# Shaping a nanobody against Pseudomonas valyl-tRNA synthetase

The target is valyl-tRNA synthetase from Pseudomonas, possibly a single domain of it, with this sequence: MRNIRIALISFGVAGLAMSAQARELMPNDRYMCSWGAGTAARAQELKLAGVSLYAARQKIHSYKFSKSWMRMMAMGITEQTYDSPTRFKPEAVRQSFYNDCVKYKLARK

The binder is a 114-residue nanobody that starts as: QVQLVESGGGLVQAEGSLRLSCLVSGDSLDFYNMGWYRQAPGKQREFVARIGLFGITNYADSVRGRFTISKDNSKKTLYLQMGSLQPEDTAVYYCRLSYYGDYWGQGTQVTVSS

Predicted complex (target, then binder):
Amino acid sequence: MRNIRIALISFGVAGLAMSAQARELMPNDRYMCSWGAGTAARAQELKLAGVSLYAARQKIHSYKFSKSWMRMMAMGITEQTYDSPTRFKPEAVRQSFYNDCVKYKLARK
Amino acid sequence: QVQLVESGGGLVQAEGSLRLSCLVSGDSLDFYNMGWYRQAPGKQREFVARIGLFGITNYADSVRGRFTISKDNSKKTLYLQMGSLQPEDTAVYYCRLSYYGDYWGQGTQVTVSS
């Protein structure tokens, strides 16, 4: 409800059918998106280095993650990254993943 | 132990539609890379559609624009909506999850008659 004065001043007529307030990404979702983006960048590094998807999956399977959702997400991210035909630099993949993650989390409310 | 239960296959006329379902035992579907594959008689299993984290989808060229993959977390179900079906789409369709390797169900038969 921030800026009610702005919305009301133009009435009759706000061309703003703002059915929803501007949404903020929750801190937990920011962490997951940032962590996931880092994981996507690492998966892209492996892909560009010629590491097979099978070998990358074995590394994830054997790694000790601190939280149960991390292994599942890392497996999915790695497969998704290898499935893409693109060979963008890992940092471009990090940024694209983060942006897509944020858009997805905001849309799921 | 994740379990997959596929359903929704059957016989349909060309240009018809079917929706396949895959019921997944487990927690949220948002953490899985999931997909559909198919195998026609005498052919190797081929990729059909995939839905990754955050709902990012990818399709085989042969089905792009005709098939839609989706998921419903409240029902723990992965879907494949198949439209404009052609005889070449006749196959056994398999649901797949990425979580512990290549986990496959028994498949569901789709037969498209001309």
């Amino acid at each position: 409800m921030r800026n009610i004065r702005i919305a009301l001043i133009s009435f009759g007529v706000a061309g703003l059918a703002m059915s929803a307030q501007a949404r903020e990404l929750m801190p937990n979702d920011r962490y997951m998106c940032s962590w996931g983006a880092g994981t996507a960048a690492r998966a892209q590094e492996l892909k560009l280095a010629g590491v097979s998807l099978y070998a990358a999956r074995q590394k994830i399977h054997s790694y000790k993650f601190s939280k149960s959702w991390m292994r599942m997400m890392a497996m999915g991210i790695t497969e998704q990254t290898y499935d893409s035909p693109t060979r963008f630099k890992p940092e471009a993949v990090r940024q694209s993943f983060y942006n897509d993650c944020v858009k997805y989390k905001l849309a799921r409310k | 132990q994740v379990q997959l239960v596929e359903s929704g296959g059957g016989l349909v006329q060309a240009e018809g539609s079917l929706r396949l379902s895959c019921l997944v035992s487990g927690d949220s579907l948002d953490f899985y890379n999931m997909g559909w594959y198919r195998q026609a008689p005498g052919k190797q299993r081929e990729f059909v559609a995939r839905i990754g984290l955050f709902g990012i989808t990818n399709y085989a060229d042969s089905v792009r624009g005709r098939f839609t993959i989706s998921k419903d977390n409240s029902k723990k179900t992965l879907y494949l909506q198949m439209g404009s079906l052609q005889p070449e789409d006749t196959a056994v369709y398999y649901c797949r999850l990425s979580y512990y390797g290549d986990y496959w169900g028994q498949g569901t038969q789709v037969t498209v008659s001309s």

Residues are numbered sequentially along each chain, not by an antibody scheme. The site is mostly helical, with hydrophobic target residues such as Met72, Met73, Phe97 and Tyr104 alongside the polar Arg57, Glu79, Gln80 and Asp83. The nanobody meets it with three loops, CDR1, CDR2 and CDR3.

All structures and binding outcomes here are model predictions, so experiments might show something different. Each trial alters the working design, meaning the best design so far, and is compared with it.

## The loops along the target's central helix

Trial 1 changes binder asparagine 33 to glycine. This CDR1 asparagine rests against target Gly76 and hydrogen-bonds to target Glu79. The variant is predicted to be on par with the working design, which stays unchanged. Gly33 only grazes target Gly76, so the asparagine's contacts seem to contribute little at this stage.

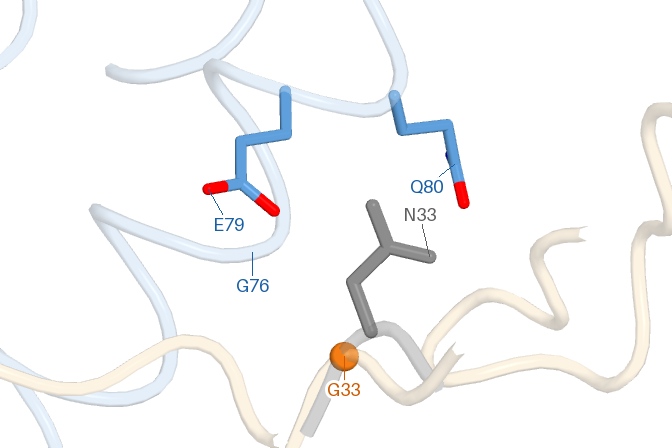
Asparagine 33 to glycine near target Gly76, Glu79 and Gln80, with the old side chain gray, the new orange and target residues blue. These views use one predicted model apiece and draw its polar contacts as dashes; the text counts only contacts that most of the models share.

Trial 2 changes binder arginine 50 to serine and tyrosine 99 to asparagine. Arg50 forms a salt bridge with target Asp83, while Tyr99 has no stable contact. The variant is predicted to bind more strongly and becomes the working design. Ser50 has no steady partner, but Asn99 lies against target Met72 and hydrogen-bonds to its backbone. Binder Tyr100 also moves from target His61 to Met72. A small amide plausibly suits this stretch of backbone, though neither replacement can be credited alone.

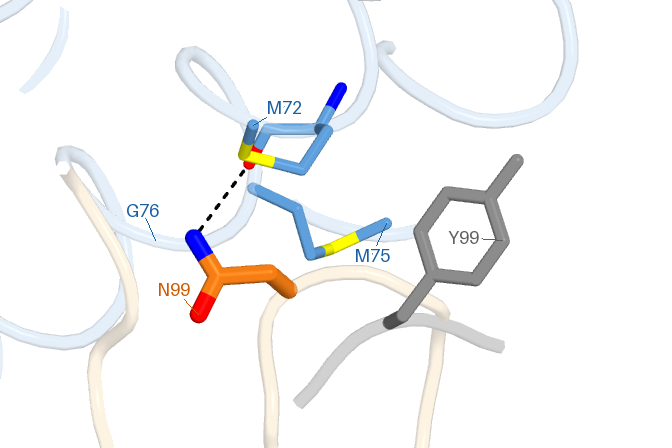
Tyrosine 99 to asparagine, with target Met72, Met75 and Gly76.

Trial 3 changes binder asparagine 99 to phenylalanine, at the position bonded to the backbone of target Met72. The result is modelled as a far looser binder, and Asn99 stays. No reliable pose emerges, so new contacts cannot be described, but a phenyl ring cannot supply the amide's hydrogen bond.

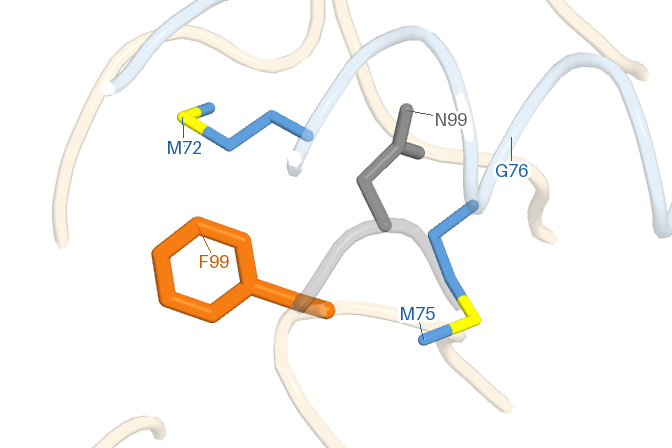
Asparagine 99 to phenylalanine, with target Met72, Met75 and Gly76.

Trial 4 changes binder serine 50, which has no lasting target contact, to asparagine. The replacement has a roughly neutral predicted influence on binding and is not kept. Asn50 hydrogen-bonds to the backbone and side chain of target Gln80. The pose also shifts, and CDR1 loses contacts with target Met32, Met72 and Arg108, so gains and losses may cancel.

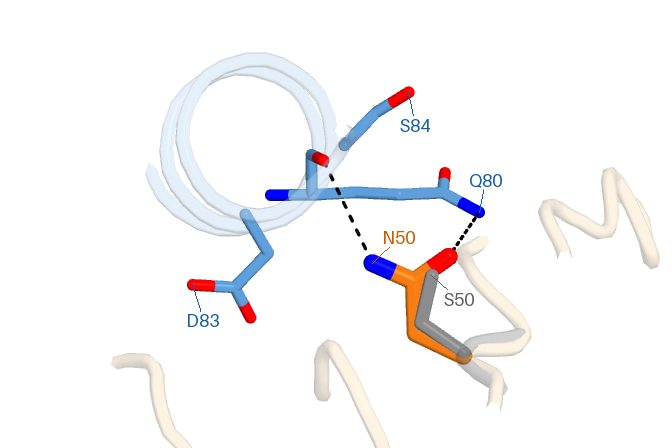
Serine 50 to asparagine, with target Gln80, Asp83 and Ser84 and the old binder overlaid on the new pose.

Trial 5 changes binder arginine 96 to tyrosine. Arg96 forms a salt bridge with target Glu79, while sitting near the like charge of target Arg57. The prediction is a poorer binder, so Arg96 remains. The pose is too uncertain to interpret, but the attraction to the target's acidic surface may be worth more than the nearby repulsion costs.

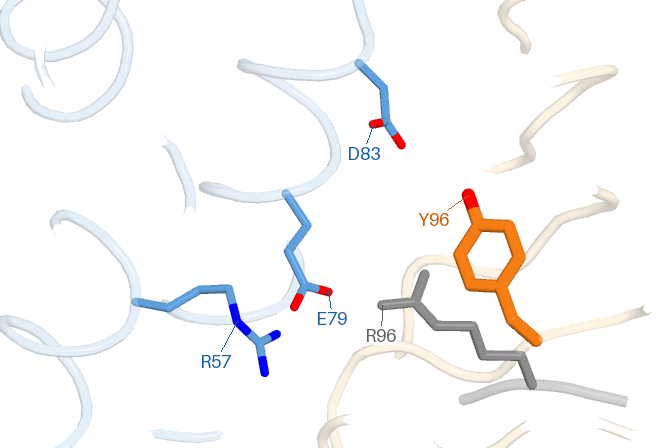
Arginine 96 to tyrosine, with target Arg57, Glu79 and Asp83.

Trial 6 changes binder asparagine 99 to phenylalanine and glycine 101 to glutamate. Asn99 bonds to target Met72, and Gly101 brushes target Arg57 and Met75. The variant is computed to bind far less strongly and is dropped. It has no dependable pose. Phe99 alone already carries a large predicted penalty, so the glutamate's own effect is unclear.

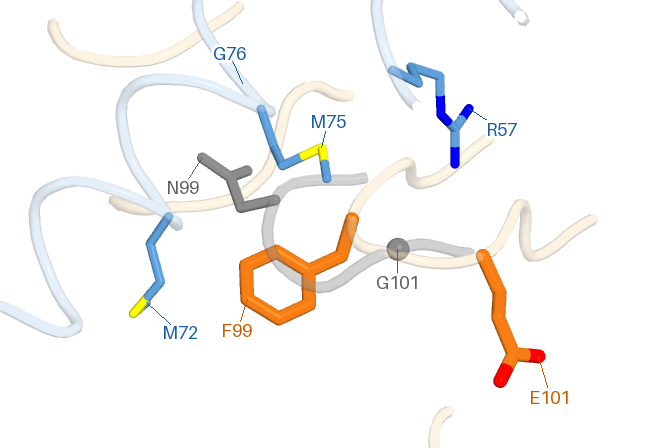
Asparagine 99 to phenylalanine and glycine 101 to glutamate, with target Arg57, Met72, Met75 and Gly76.

Trial 7 changes binder glycine 52 to leucine and tyrosine 100 to phenylalanine. Gly52 just reaches target Gln80, and Tyr100 leans on target Met72. The result is a looser binder in the model and is set aside. Phe100 keeps the tyrosine's contact, while Leu52 presses against target Gly76, Ile77 and Gln80. The pose shifts and CDR1 trades contacts. Added bulk may displace the nanobody, but the two replacements cannot be separated.

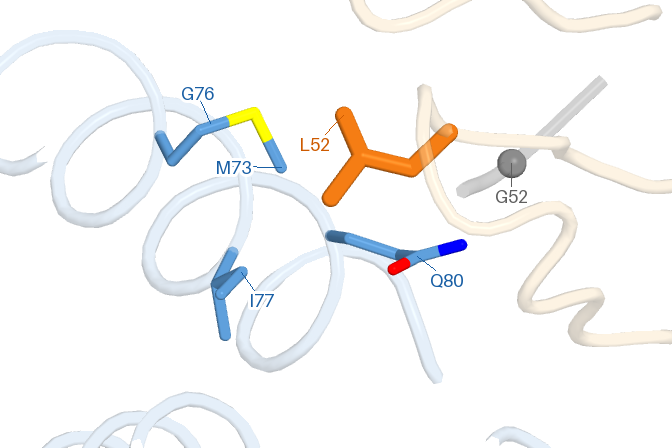
Glycine 52 to leucine, with target Met73, Gly76, Ile77 and Gln80.

Trial 8 changes binder tyrosine 100, which rests on target Met72, to glycine. The replacement is predicted to favor binding and is carried forward. The Gly100 backbone hydrogen-bonds to target Glu79, as does binder Ser98, and binder Phe31 moves from target Met32 to Trp69. Removing the ring probably lets CDR3 settle against the helix, outweighing losses such as the salt bridge from binder Asp30 to target Arg108.

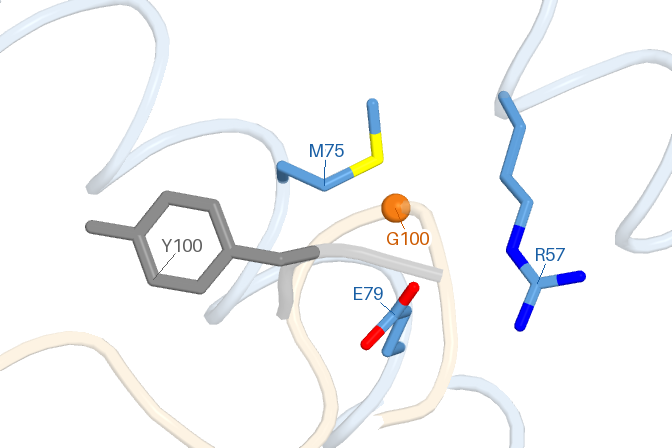
Tyrosine 100 to glycine, with target Arg57, Met75 and Glu79 and the old binder overlaid on the new pose.

Trial 9 changes binder asparagine 99 to valine. Asn99 now touches target Met75 as well as Met72, whose backbone it still bonds. The prediction is a much poorer binder, and Asn99 is retained. Val99 finds no stable contact, and the pose moves. Since both small and large hydrophobic residues fare badly here, the amide's hydrogen bond probably matters more than size.

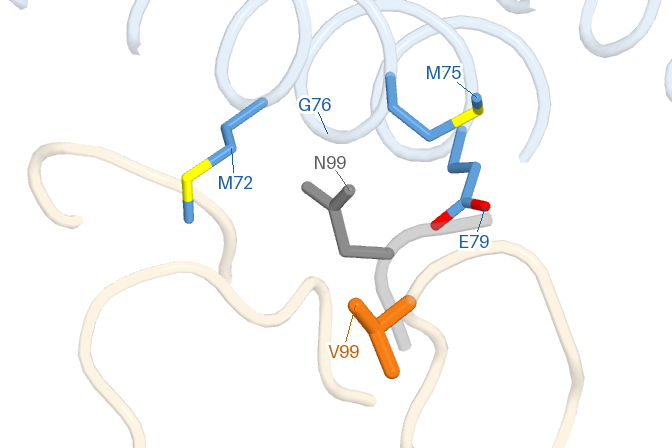
Asparagine 99 to valine, with target Met72, Met75, Gly76 and Glu79.

## CDR2, the aromatic patch and target Gln80

Trial 10 changes binder phenylalanine 54 to tyrosine and glycine 55 to methionine. Phe54 nestles among target Met73, Phe97, Cys101 and Tyr104, while Gly55 has no steady partner. The variant is expected to bind more strongly, and both replacements are kept. Tyr54 preserves the ring's contacts and adds target Lys105, and Met55 lies on target Tyr104. Farther away, binder Ser98 and Asp102 engage target Arg57. Wider coverage of the hydrophobic patch may explain the gain, though each replacement's share is unknown.

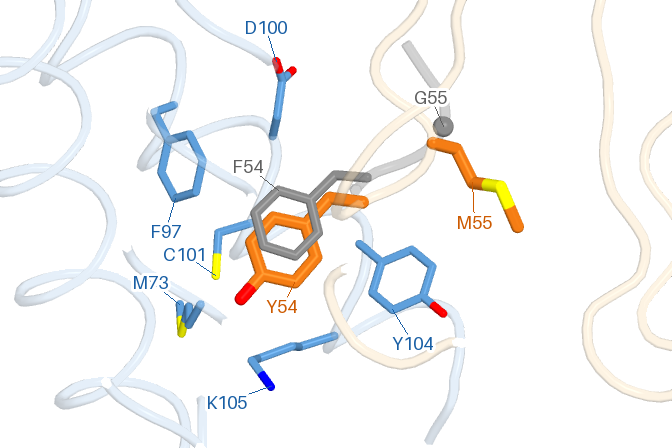
Phenylalanine 54 to tyrosine and glycine 55 to methionine, with target Met73, Phe97, Cys101, Tyr104 and Lys105.

Trial 11 changes binder serine 50, now hydrogen-bonded to target Asp83, to asparagine. The result is modelled as a tighter binder and becomes the working design. Asn50 bonds to the backbone and side chain of target Gln80, and binder Ile56 takes over from Leu53 in making a backbone bond to that residue. The same replacement is neutral in trial 4, which suggests that the intervening changes let the amide fit at less cost.

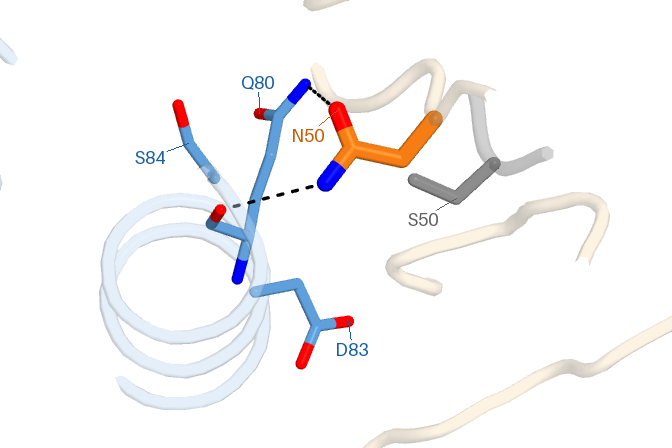
Serine 50 to asparagine, with target Gln80, Asp83 and Ser84.

Trial 12 changes binder asparagine 50 to aspartate and arginine 96 to threonine. Asn50 holds target Gln80, and Arg96 now pairs with target Asp83. Together the replacements are predicted to strongly disfavor binding, and neither is kept. Asp50 still bonds to the side chain of target Gln80 but loses its backbone and sits near target Asp83. Thr96 makes no lasting contact. Adding a negative charge while removing a positive one probably suits this acidic surface badly.

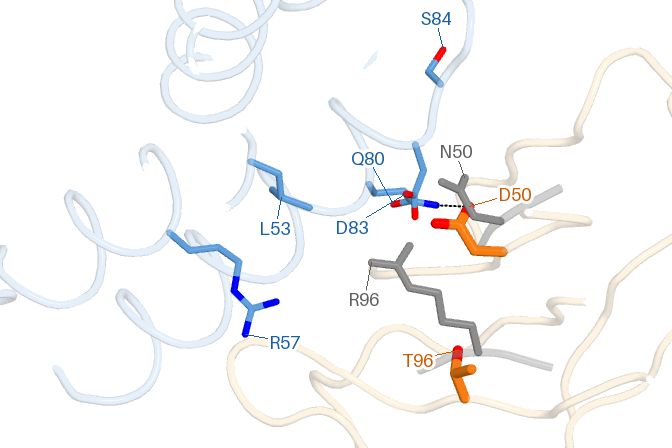
Asparagine 50 to aspartate and arginine 96 to threonine, with target Arg57, Gln80, Asp83 and Ser84.

Trial 13 changes binder tyrosine 54 to valine. The ring touches target Met73, Phe97, Cys101, Tyr104 and Lys105. The variant is predicted to be a far poorer binder, so Tyr54 stays. Val54 reaches only target Phe97 and Cys101. Being hydrophobic is apparently not enough, because a short, branched side chain cannot span the patch as a ring does.

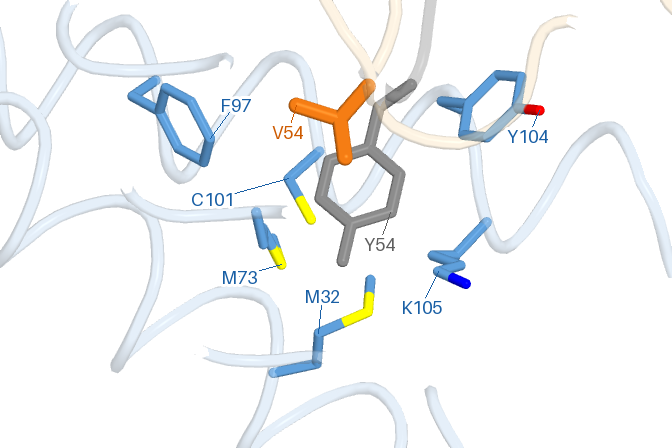
Tyrosine 54 to valine, with target Met73, Phe97, Cys101, Tyr104 and Lys105.

## The base of CDR2 and the CDR3 turn

Trial 14 changes binder isoleucine 51 to serine and aspartate 102 to threonine. Ile51 skims target Gln80, and Asp102 forms a salt bridge with target Arg57. The variant is computed to bind far less strongly and is discarded. Ser51 remains marginal to the interface, Thr102 loses the bridge, and CDR1 loses packing against target Trp69, Gly76 and Glu79. The missing charge pair, weaker internal support for CDR2, or both could be responsible.

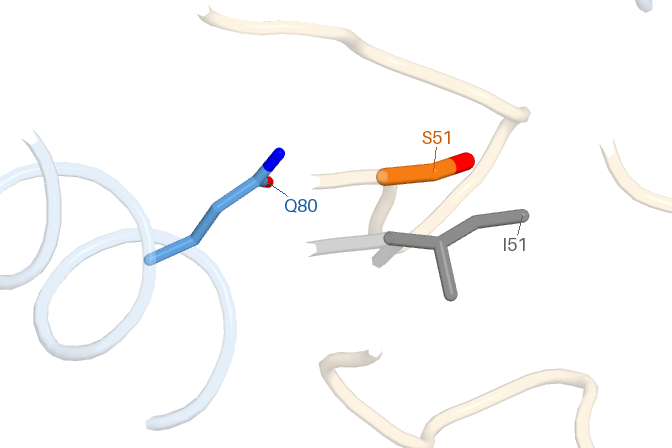
Isoleucine 51 to serine, with target Gln80.

Trial 15 changes binder asparagine 99 to phenylalanine. Asn99 touches target Met72 and Met75, bonds to the former's backbone, and uses its own backbone to bond to target Glu79. The predicted result is a looser binder, which is not kept. Phe99 lies against target Met72, Met75 and Gly76 but makes neither hydrogen bond. Extra packing seems unable to replace these polar links.

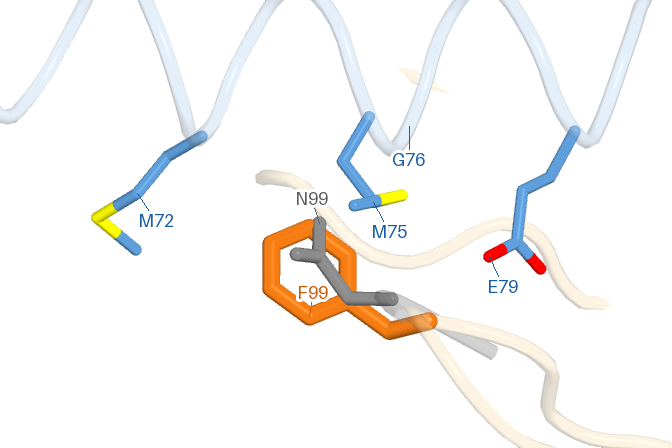
Asparagine 99 to phenylalanine, with target Met72, Met75, Gly76 and Glu79.

Trial 16 changes binder isoleucine 51 to tyrosine and glycine 101 to glutamine. Ile51 has only glancing contact with target Gln80, as Gly101 has with target Arg57 and Glu79. The pair strongly disfavors binding in the model, and the working design stands. The new residues make the same faint contacts, which leaves the result unexplained. Strain within the nanobody is one possibility.

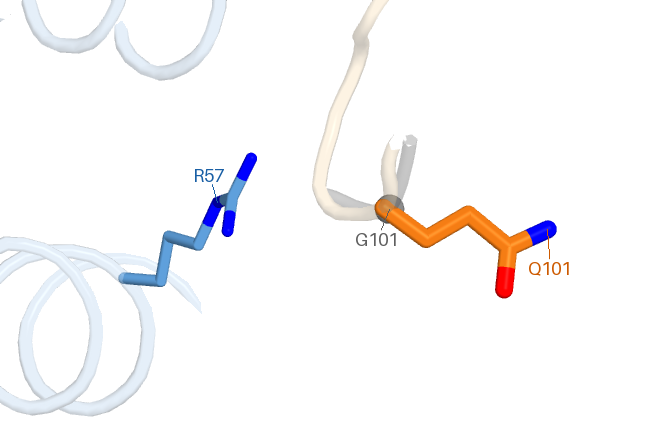
Glycine 101 to glutamine, with target Arg57.

## The whole interface

The best design overall comes from trial 11 and is predicted to bind far better than the start, with a confidently modelled interface. It carries arginine 50 to asparagine, phenylalanine 54 to tyrosine, glycine 55 to methionine, tyrosine 99 to asparagine and tyrosine 100 to glycine.

Its sequence is: QVQLVESGGGLVQAEGSLRLSCLVSGDSLDFYNMGWYRQAPGKQREFVANIGLYMITNYADSVRGRFTISKDNSKKTLYLQMGSLQPEDTAVYYCRLSNGGDYWGQGTQVTVSS

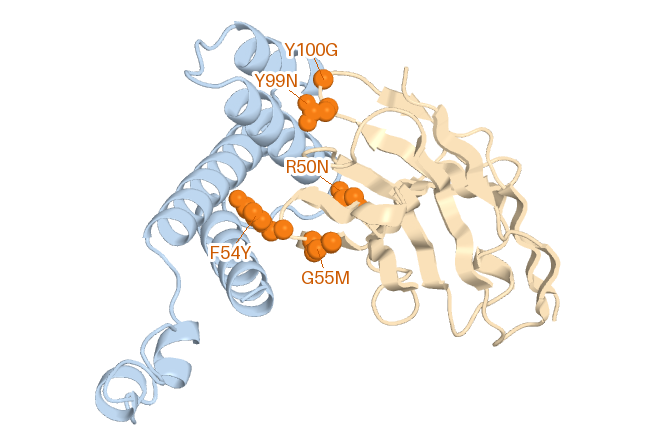
The final complex, with the target pale blue, the binder pale orange and side chains that differ from the start as orange spheres.

The predictions favor a binder that covers the target's patch around Phe97 and Tyr104 with an aromatic ring at position 54, best seen as tyrosine alongside methionine at 55. Along the central helix they favor compact hydrogen-bonding residues. Binder Asn99 meets the backbone of target Met72, binder Gly100 offers its backbone to target Glu79, and binder Asn50 holds target Gln80 once the other replacements are in place. They also favor keeping binder Arg96 opposite target Asp83 and, less certainly, binder Asp102 opposite target Arg57.

In the binder, the predictions argue against hydrophobic residues at 99, a short side chain at 54, a large ring at 100 and loss of the positive charge at 96. An acid at 50, bulk at 52 and replacements of Ile51 or Gly101 also call for caution, although that evidence comes only from paired changes.